# A nanobody against an Amycolatopsis SMI1/KNR4 family protein

The nanobody covered a surface of this Amycolatopsis SMI1/KNR4 family protein made largely of loops and a neighbouring strand. Exposed tyrosines, a histidine and a leucine lay there among acidic side chains and accessible backbone groups. All structures and changes in binding described here were computed, not measured.

Target sequence: MSDEIWAALGATPLEEVRRRAAAIDEQTGITPVEVDGAERFAWNNGGGESAVWYFTPDGRALLLTFDHESDLNLYAEEDYAVQEALYRGVPEDLVRLVRDRPENYESLNLVDPETGAAIHYAGGVFWFDGERWARAEGFLDHCRREGLDPLSESGFAYCLGEYRFGEEFTR

Starting nanobody: QVQLQESGGGLVQAGGSLRLSCAVSGISVSDSTSYWYRQAPGKQRELVAIIATTGKRLYADSAKGRFTISRDNTKNTVYLQMDNLKPEDTAVYYCNAYIDKDDYWGQGTQVTVSS

In silico complex, binder last:
């Protein structure tokens, strides 16, 4: 099931992925924004599960998924380097789309008032290099270390059901 | 069995303060991650604040410096102290508790901030 969704995403041209991300964003009433020339679209269920997409003008993309009910929920983790390490392997200019921006998706910039840190919470970290989707190296390393499935336990499989990749989409 | 009941909402002028309470029964707040969400008219429900089982607190950028989440384990109650309220804080506020792979929601309390 999760592997089928991953394969379907990979088989979908990026332009169609973007079109569906935009349609779902519009249907849910989330305002799309531009971040450093990239388009940001999002979905959430209003209860702790979300997908956030960035599409760059040069044909790359970043996908962040989150499920607050999974073991990739690091809200209780006191070493914030653990969360930030999930982004390792993603080009720095894509990661900068997430950081400290008022136009960002709000749950990606939660603030710890004791340290002043803003933490970019995501369970799943995925990116498109112009030719194919990849799971971020740090995200995969964390999942291997903790015995977690990167597709079924990151919010990916849950959230991407909304976009129906590999199926007809009439929106 | 498990119940979350919010209270403390109401009408307040901009710059004022309110304290919301979420009384919890059937589970222990000390074993739960507790959340405050809010939903303004015509908008998606959004996360405001988190208190983890460890007591660690995290805030959405829109709430930092103005809102404080806390809990009282003896009263099994979670609080949201809201200071320097603005009209854009007008919303229904919901508490949520997550424990053992289950979510529990309250029914919400209305906060209205007039100019």
């Amino acid at each position: 099931m999760s592997d089928e969704i991953w394969a379907a995403l990979g088989a979908t041209p990026l332009e169609e992925v973007r079109r569906r991300a935009a349609a779902i964003d519009e249907q849910t009433g989330i305002t799309p924004v531009e971040v450093d020339g990239a388009e940001r679209f999002a979905w959430n269920n209003g209860g702790g599960e979300s997908a956030v997409w960035y599409f760059t003008p040069d044909g790359r993309a970043l996908l962040l998924t989150f499920d607050h009910e999974s073991d990739l929920n690091l809200y209780a983790e006191e070493d914030y380097a653990v969360q930030e390490a999930l982004y390792r392997g993603v080009p720095e200019d894509l990661v900068r789309l997430v950081r400290d921006r008022p136009e960002n998706y709000e749950s990606l910039n939660l603030v710890d008032p004791e340290t002043g840190a803003a933490i970019h919470y995501a369970g799943g970290v995925f990116w498109f290099d112009g030719e194919r989707w990849a799971r971020a190296e740090g995200f995969l390393d964390h999942c291997r270390r903790e015995g977690l499935d990167p597709l079924s336990e990151s919010g990916f499989a849950y959230c991407l059901g909304e976009y129906r990749f590999g199926e007809e989409f009439t929106r | 069995q498990v119940q979350l009941q919010e209270s403390g909402g109401g009408l307040v002028q901009a710059g004022g303060s309110l304290r919301l309470s979420c009384a919890v029964s059937g589970i222990s707040v000390s074993d739960s991650t507790s959340y405050w969400y809010r939903q303004a008219p015509g908008k998606q429900r959004e996360l405001v604040a988190i208190i983890a089982t460890t007591g660690k607190r995290l805030y959405a950028d829109s709430a930092k410096g103005r809102f404080t989440i806390s809990r009282d384990n003896t009263k099994n109650t979670v609080y949201l102290q809201m200071d320097n309220l603005k009209p854009e804080d007008t919303a229904v506020y919901y508490c949520n508790a997550y424990i053992d792979k289950d979510d529990y929601w309250g029914q919400g309390t209305q906060v209205t901030v007039s100019s």

Residues are numbered sequentially along each chain, without an antibody numbering scheme. Each design was made from, and compared with, the parent, meaning the best design up to that point.

## CDR2 and CDR3

The first design changed binder Thr53 to Ser and Asp102 to Glu, neither of which had lasting contact with the target. With these substitutions, the binder was predicted to be neither tighter nor weaker, and the parent was kept. The new side chains also stayed clear of the target, which probably explains the indifference.

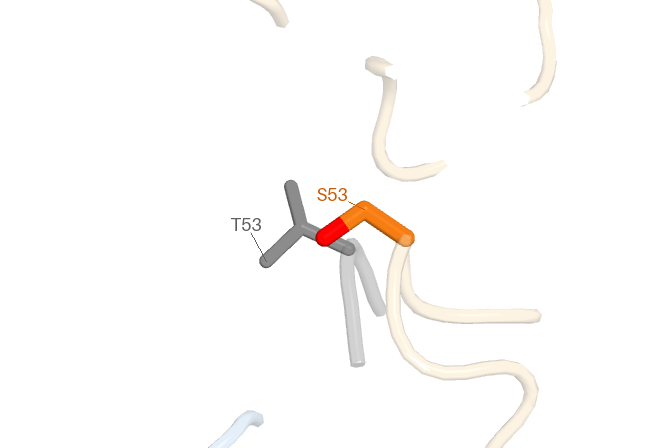
Thr53 to Ser, with the old side chain gray and the new one orange; target residues, blue in the close-ups, are too distant to appear here. Only one of the repeated predictions is pictured each time, with dashes for its possible hydrogen bonds; the description keeps to bonds found in a majority of the models.

Next came Lys56 to Asn with Tyr98 to Trp. Lys56 had hydrogen-bonded to the backbone of target Tyr75 and Glu77 and rested against Ala76 and Tyr80, while Tyr98 had touched target Glu69 and bonded to its backbone. The variant showed much poorer predicted binding. It could not be placed reliably, so lysine's lost reach and tyrosine's lost hydroxyl both remained possible causes.

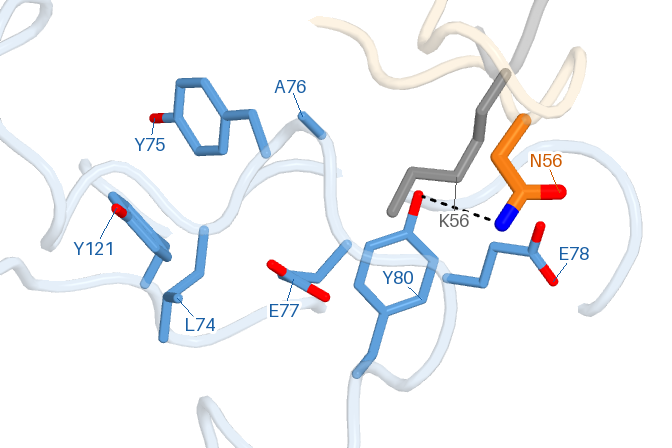
Lys56 to Asn, beside target Tyr75, Ala76, Glu77 and Tyr80.

Binder Leu58, nestled among target Tyr75, Leu110, Asp112 and Tyr121, was changed to Pro. This rendered the binder far less sticky in the prediction, with no dependable binding geometry. Proline probably could not fill leucine's space, and may also have distorted the strand.

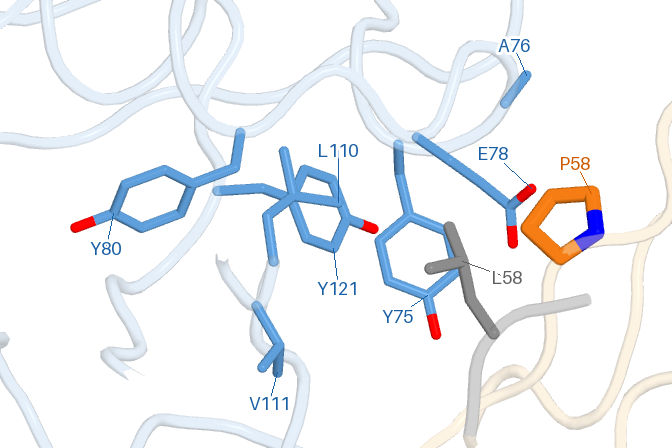
Leu58 to Pro, near target Tyr75, Leu110 and Tyr121.

Ala52 to Val enlarged a binder side chain that had touched target Ala76. Once it was introduced, the nanobody became a tighter binder in the model, and this design became the parent. Val52 met target Tyr75, while binder Tyr37 and Leu47 gained contact with target Gly47 and Ser107, respectively. The extra nonpolar bulk likely fitted the aromatic ring better.

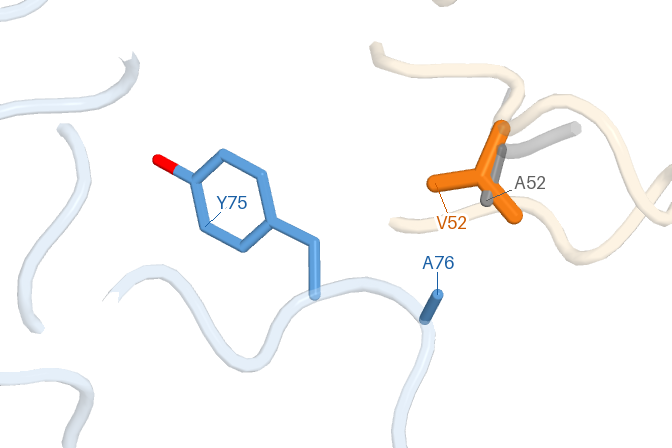
Ala52 to Val, beside target Tyr75 and Ala76.

## Around target His68, Tyr75 and Val111

Tyr35 to Trp was paired with Asp103 to Glu. In the parent, both residues hydrogen-bonded to target His68; Tyr35 also lay against that histidine and Tyr75, and Asp103 sat near the like-charged target Glu69. The variant showed far poorer computed binding. No trustworthy complex emerged, though either substitution could have disturbed the bonding to His68.

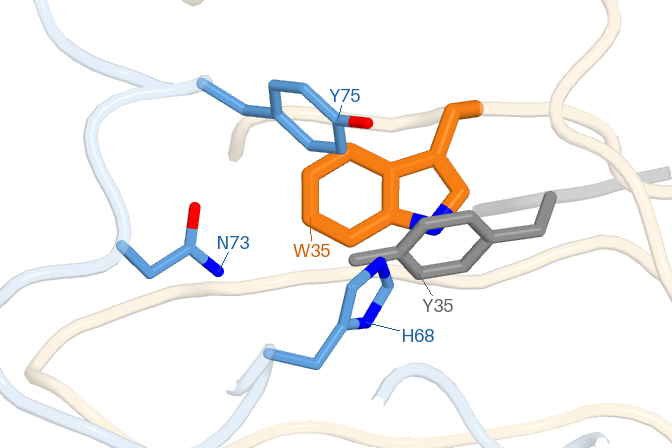
Tyr35 to Trp, near target His68, Asn73 and Tyr75.

Tyr35 to Trp was then combined with Arg57 to Asn, at a position that only grazed target Val111, Asp112 and Pro113. The pair was predicted to make the binder much less sticky. Trp35 still touched target His68 and Tyr75 but lacked the hydrogen bond, and Asn57 remained peripheral. Binder Asp103 gained contact with target Glu69, while Leu58 lost target Tyr75. The missing hydroxyl was a plausible cause, though not an isolated one.

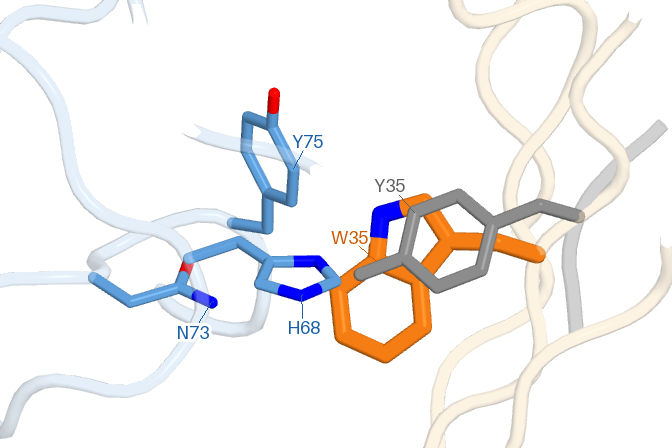
Tyr35 to Trp, with target His68, Asn73 and Tyr75.

Another design changed the peripheral Arg57 to Lys and Tyr59 to Trp. Tyr59 had formed a backbone-to-backbone hydrogen bond with target Val111 and leaned on Pro113. With both introduced, the nanobody became a much weaker predicted binder. Both positions kept their contacts and only binder Tyr37's contact with target Gly47 disappeared, which hardly explained so large a drop.

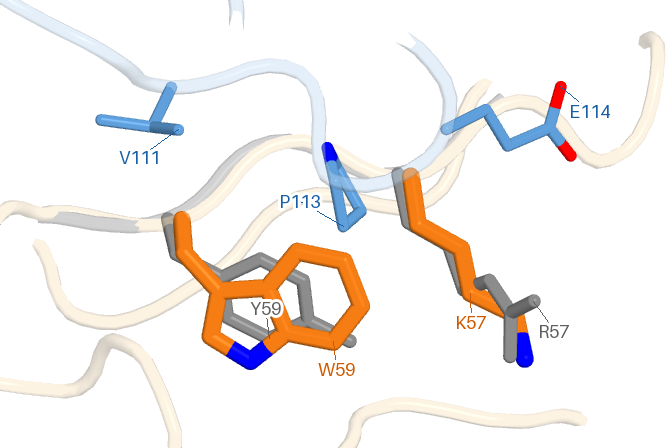
Tyr59 to Trp and Arg57 to Lys, near target Val111, Pro113 and Glu114.

Lys56 to Asp came with Asp103 to Val. Lys56 had bonded to target Tyr80 and the backbone of Tyr75 and Glu77, and Asp103 to target His68. The variant showed much poorer modelled binding, and its placement was uncertain. Aspartate would bring negative charge to an acidic loop and valine's side chain cannot hydrogen-bond, so either might have been responsible.

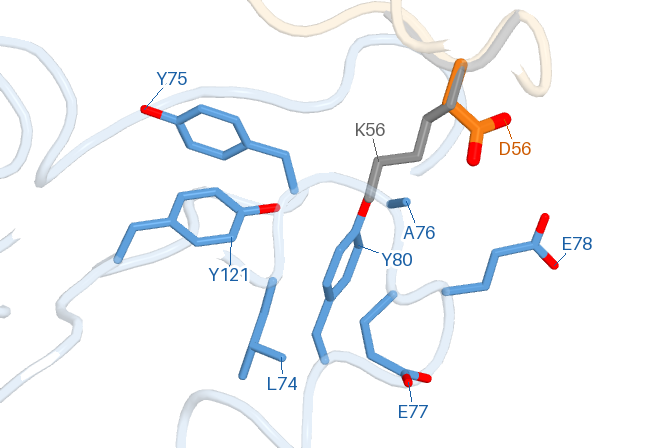
Lys56 to Asp, laid onto the parent's pose near target Tyr75, Glu77, Glu78 and Tyr80.

Tyr35 to Phe, made alone, removed just the hydroxyl from the binder ring that lay against target His68 and Tyr75. It rendered the binder far less sticky in the calculation. The ring kept both contacts, but the His68 hydrogen bond vanished, and binder Leu47 and Leu58 lost target Ser107 and Tyr75, respectively. Together with the tryptophan variants, this suggested that the hydroxyl helped seat the wider interface.

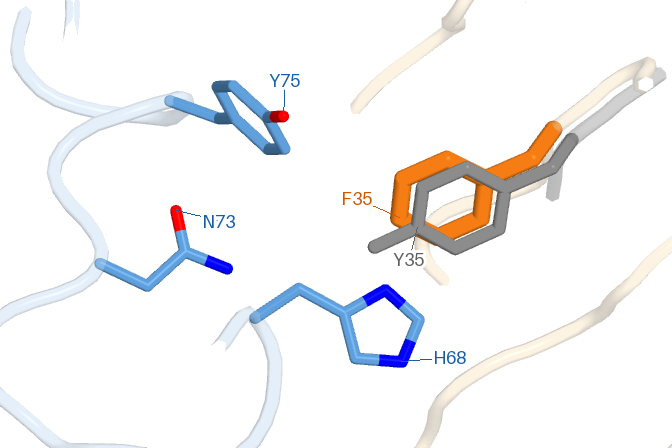
Tyr35 to Phe, beside target His68, Asn73 and Tyr75.

## CDR2 across target Tyr75 and Leu110

Lys56 to Arg and Leu58 to Met altered both the binder's link to the backbone around target Glu77 and its contact with the patch around target Leu110. With them, the nanobody became a far weaker binder in the prediction. Yet Arg56 added a bond to target Ala76's backbone, Met58 also reached target Tyr80 and Val111, and binder Ile50 gained target Leu110. Only Tyr37's contact with target Gly47 was lost, so the contacts left the result unexplained.

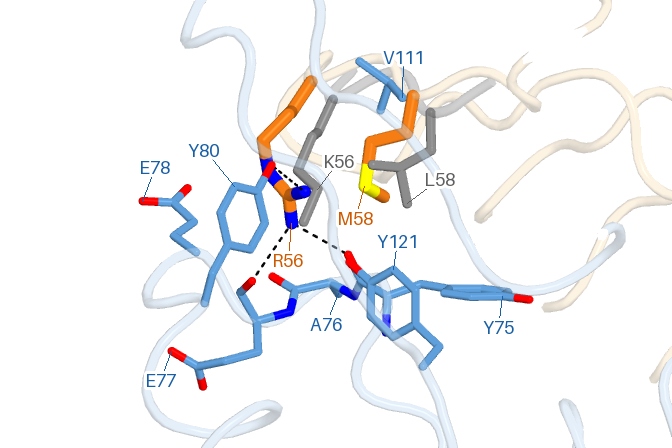
Leu58 to Met and Lys56 to Arg, near target Tyr75, Glu77, Tyr80 and Tyr121.

Arg57 to His was tried with Leu58 to Ile, changing a residue that skimmed the target and its closely fitted neighbour. The variant showed much poorer predicted binding. Without a credible pose, this design alone could not separate the two effects.

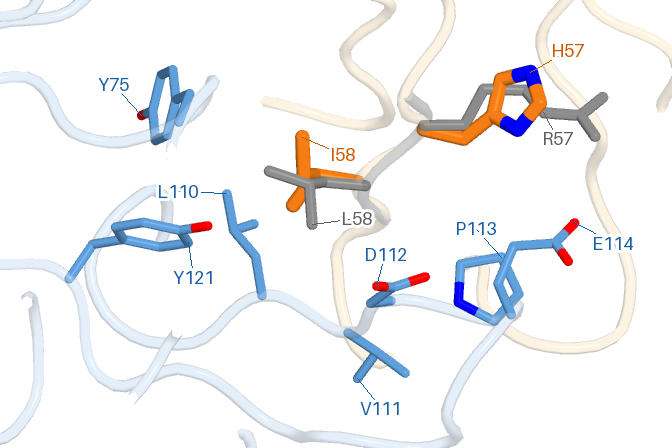
Leu58 to Ile and Arg57 to His, laid onto the parent's pose near target Tyr75, Leu110, Pro113 and Tyr121.

Leu58 to Pro returned alongside Tyr98 to Gly, which removed the side chain that had bonded to target Glu69's backbone. These made the binder far less sticky in the model. Pro58 touched only target Tyr80 and Leu110, and Gly98 had no lasting contact. Binder Leu47, Ile50 and Thr54 found new partners, while Tyr37, Gln44 and Arg45 lost contacts with the target, suggesting that the nanobody had shifted.

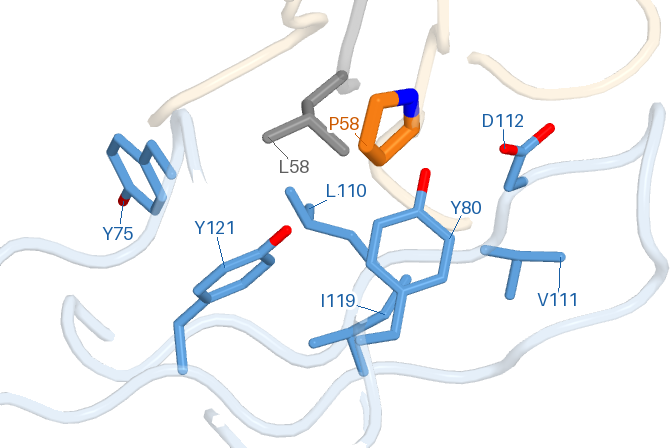
Leu58 to Pro, near target Tyr75, Tyr80, Leu110 and Tyr121.

Leu58 to Ile was then made alone, in the hollow between target Tyr75, Leu110, Asp112 and Tyr121. The nanobody became a much weaker computed binder, with no reliable placement. Since isoleucine matches leucine in size and is similarly hydrophobic, the site apparently required leucine's particular shape.

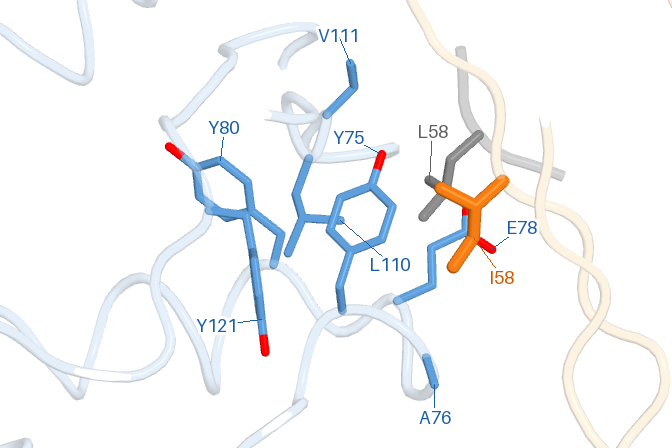
Leu58 to Ile, near target Tyr75, Leu110 and Tyr121.

Val52 to Asn put a polar side chain where the binder had touched target Tyr75. The variant showed far poorer predicted binding. Asn52 only brushed target Tyr75 and Ala76. Binder Leu58 lost Tyr75 as Leu47 gained it, and binder Tyr37 traded target Gly47 for a hydrogen bond to His68. An amide was probably a poor match for this nonpolar spot.

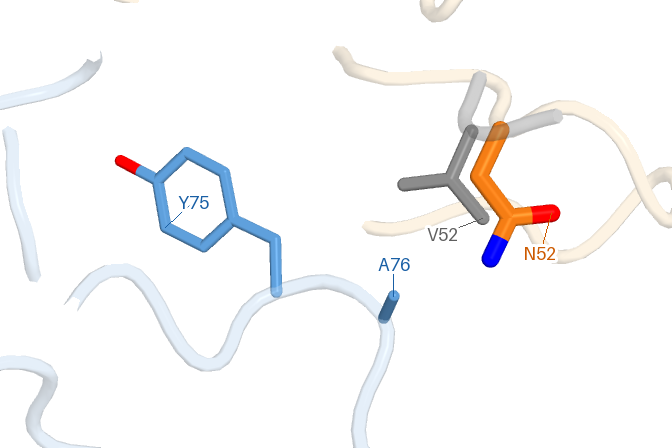
Val52 to Asn, beside target Tyr75 and Ala76.

## CDR1 and CDR2

Ser32 to Thr was paired with Arg57 to Thr. Ser32 had no lasting target contact, and Arg57 lay at the fringe of target Val111, Asp112 and Pro113. The pair rendered the binder stickier in the prediction, and the design became the parent. Both threonines remained as detached as their predecessors, so the contacts neither explained the gain nor assigned it.

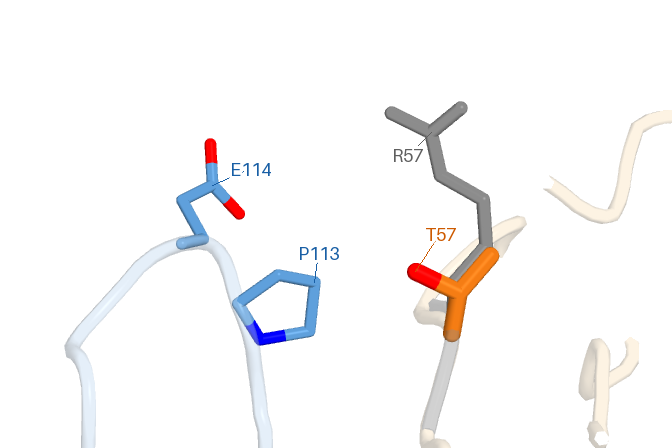
Arg57 to Thr, near target Pro113 and Glu114.

Thr33 to Glu came with Val52 to Leu. Thr33 had stood clear of the target, while Val52 now touched target Tyr75 and Ala76. With these introduced, the nanobody became a tighter predicted binder, and both were carried forward. Glu33 stayed clear and Leu52 kept both partners. Binder Leu47 gained a backbone hydrogen bond to target Ser107, and Lys56 gained close contact with target Tyr80. A fuller nonpolar fit would agree with the earlier position 52 variants, but Glu33 may have contributed.

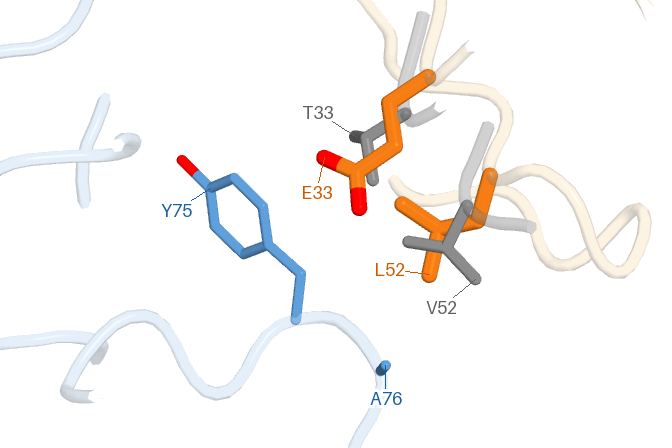
Val52 to Leu and Thr33 to Glu, with target Tyr75 and Ala76.

Lys56 to His replaced the residue bonded to target Tyr80 and the backbone of Tyr75 and Glu77. The variant showed poorer modelled binding, and the parent was kept. His56 retained only the Tyr80 hydrogen bond, although binder Ile50 gained target Leu110. The shorter, largely uncharged histidine probably could not engage the backbone carbonyls as lysine's amino group had.

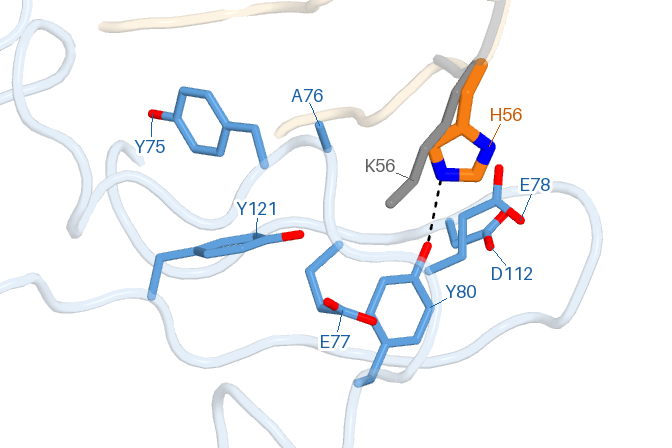
Lys56 to His, near target Tyr75, Glu77 and Tyr80.

## The whole interface

The best design carried Ser32 to Thr, Thr33 to Glu, Ala52 to Leu (by way of Val) and Arg57 to Thr. It was predicted to bind far better than the starting nanobody, with a confidently modelled interface.

Final nanobody: QVQLQESGGGLVQAGGSLRLSCAVSGISVSDTESYWYRQAPGKQRELVAIILTTGKTLYADSAKGRFTISRDNTKNTVYLQMDNLKPEDTAVYYCNAYIDKDDYWGQGTQVTVSS

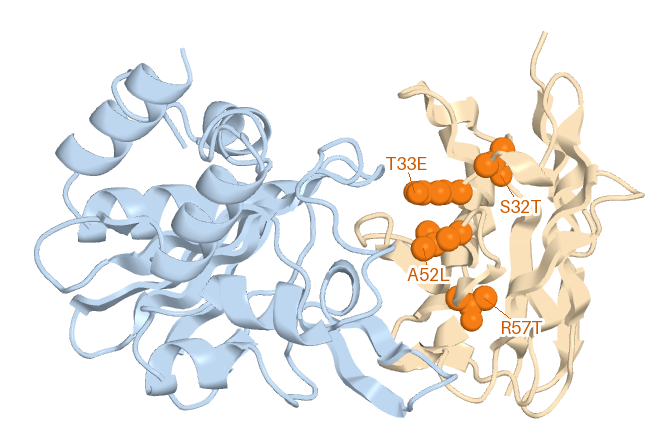
The final complex, with the target pale blue, the binder pale orange and side chains that differ from the start as orange spheres.

The predictions favored a binder that surrounded target Tyr75 with well-fitted side chains: valine or leucine at 52, leucine specifically at 58, and tyrosine at 35. That tyrosine's hydroxyl appeared important, although its hydrogen bond to target His68 was not seen in the final model. Lysine was preferred at 56, reaching the backbone of the acidic target loop.

Binder Tyr59's backbone bond to target Val111, Asp103's bond to target His68 and Tyr98's contact with target Glu69 persisted, but these residues were only changed in combination. Framework residues, including Tyr37, Gln44, Leu47 and Ser62, extended the interface and were never varied.

The predictions argued against proline or isoleucine at 58, asparagine at 52, histidine at 56 and losing the hydroxyl at 35. They also gave little support to chasing extra contacts, since the design with Arg56 and Met58 touched more of the target yet was expected to bind much more weakly.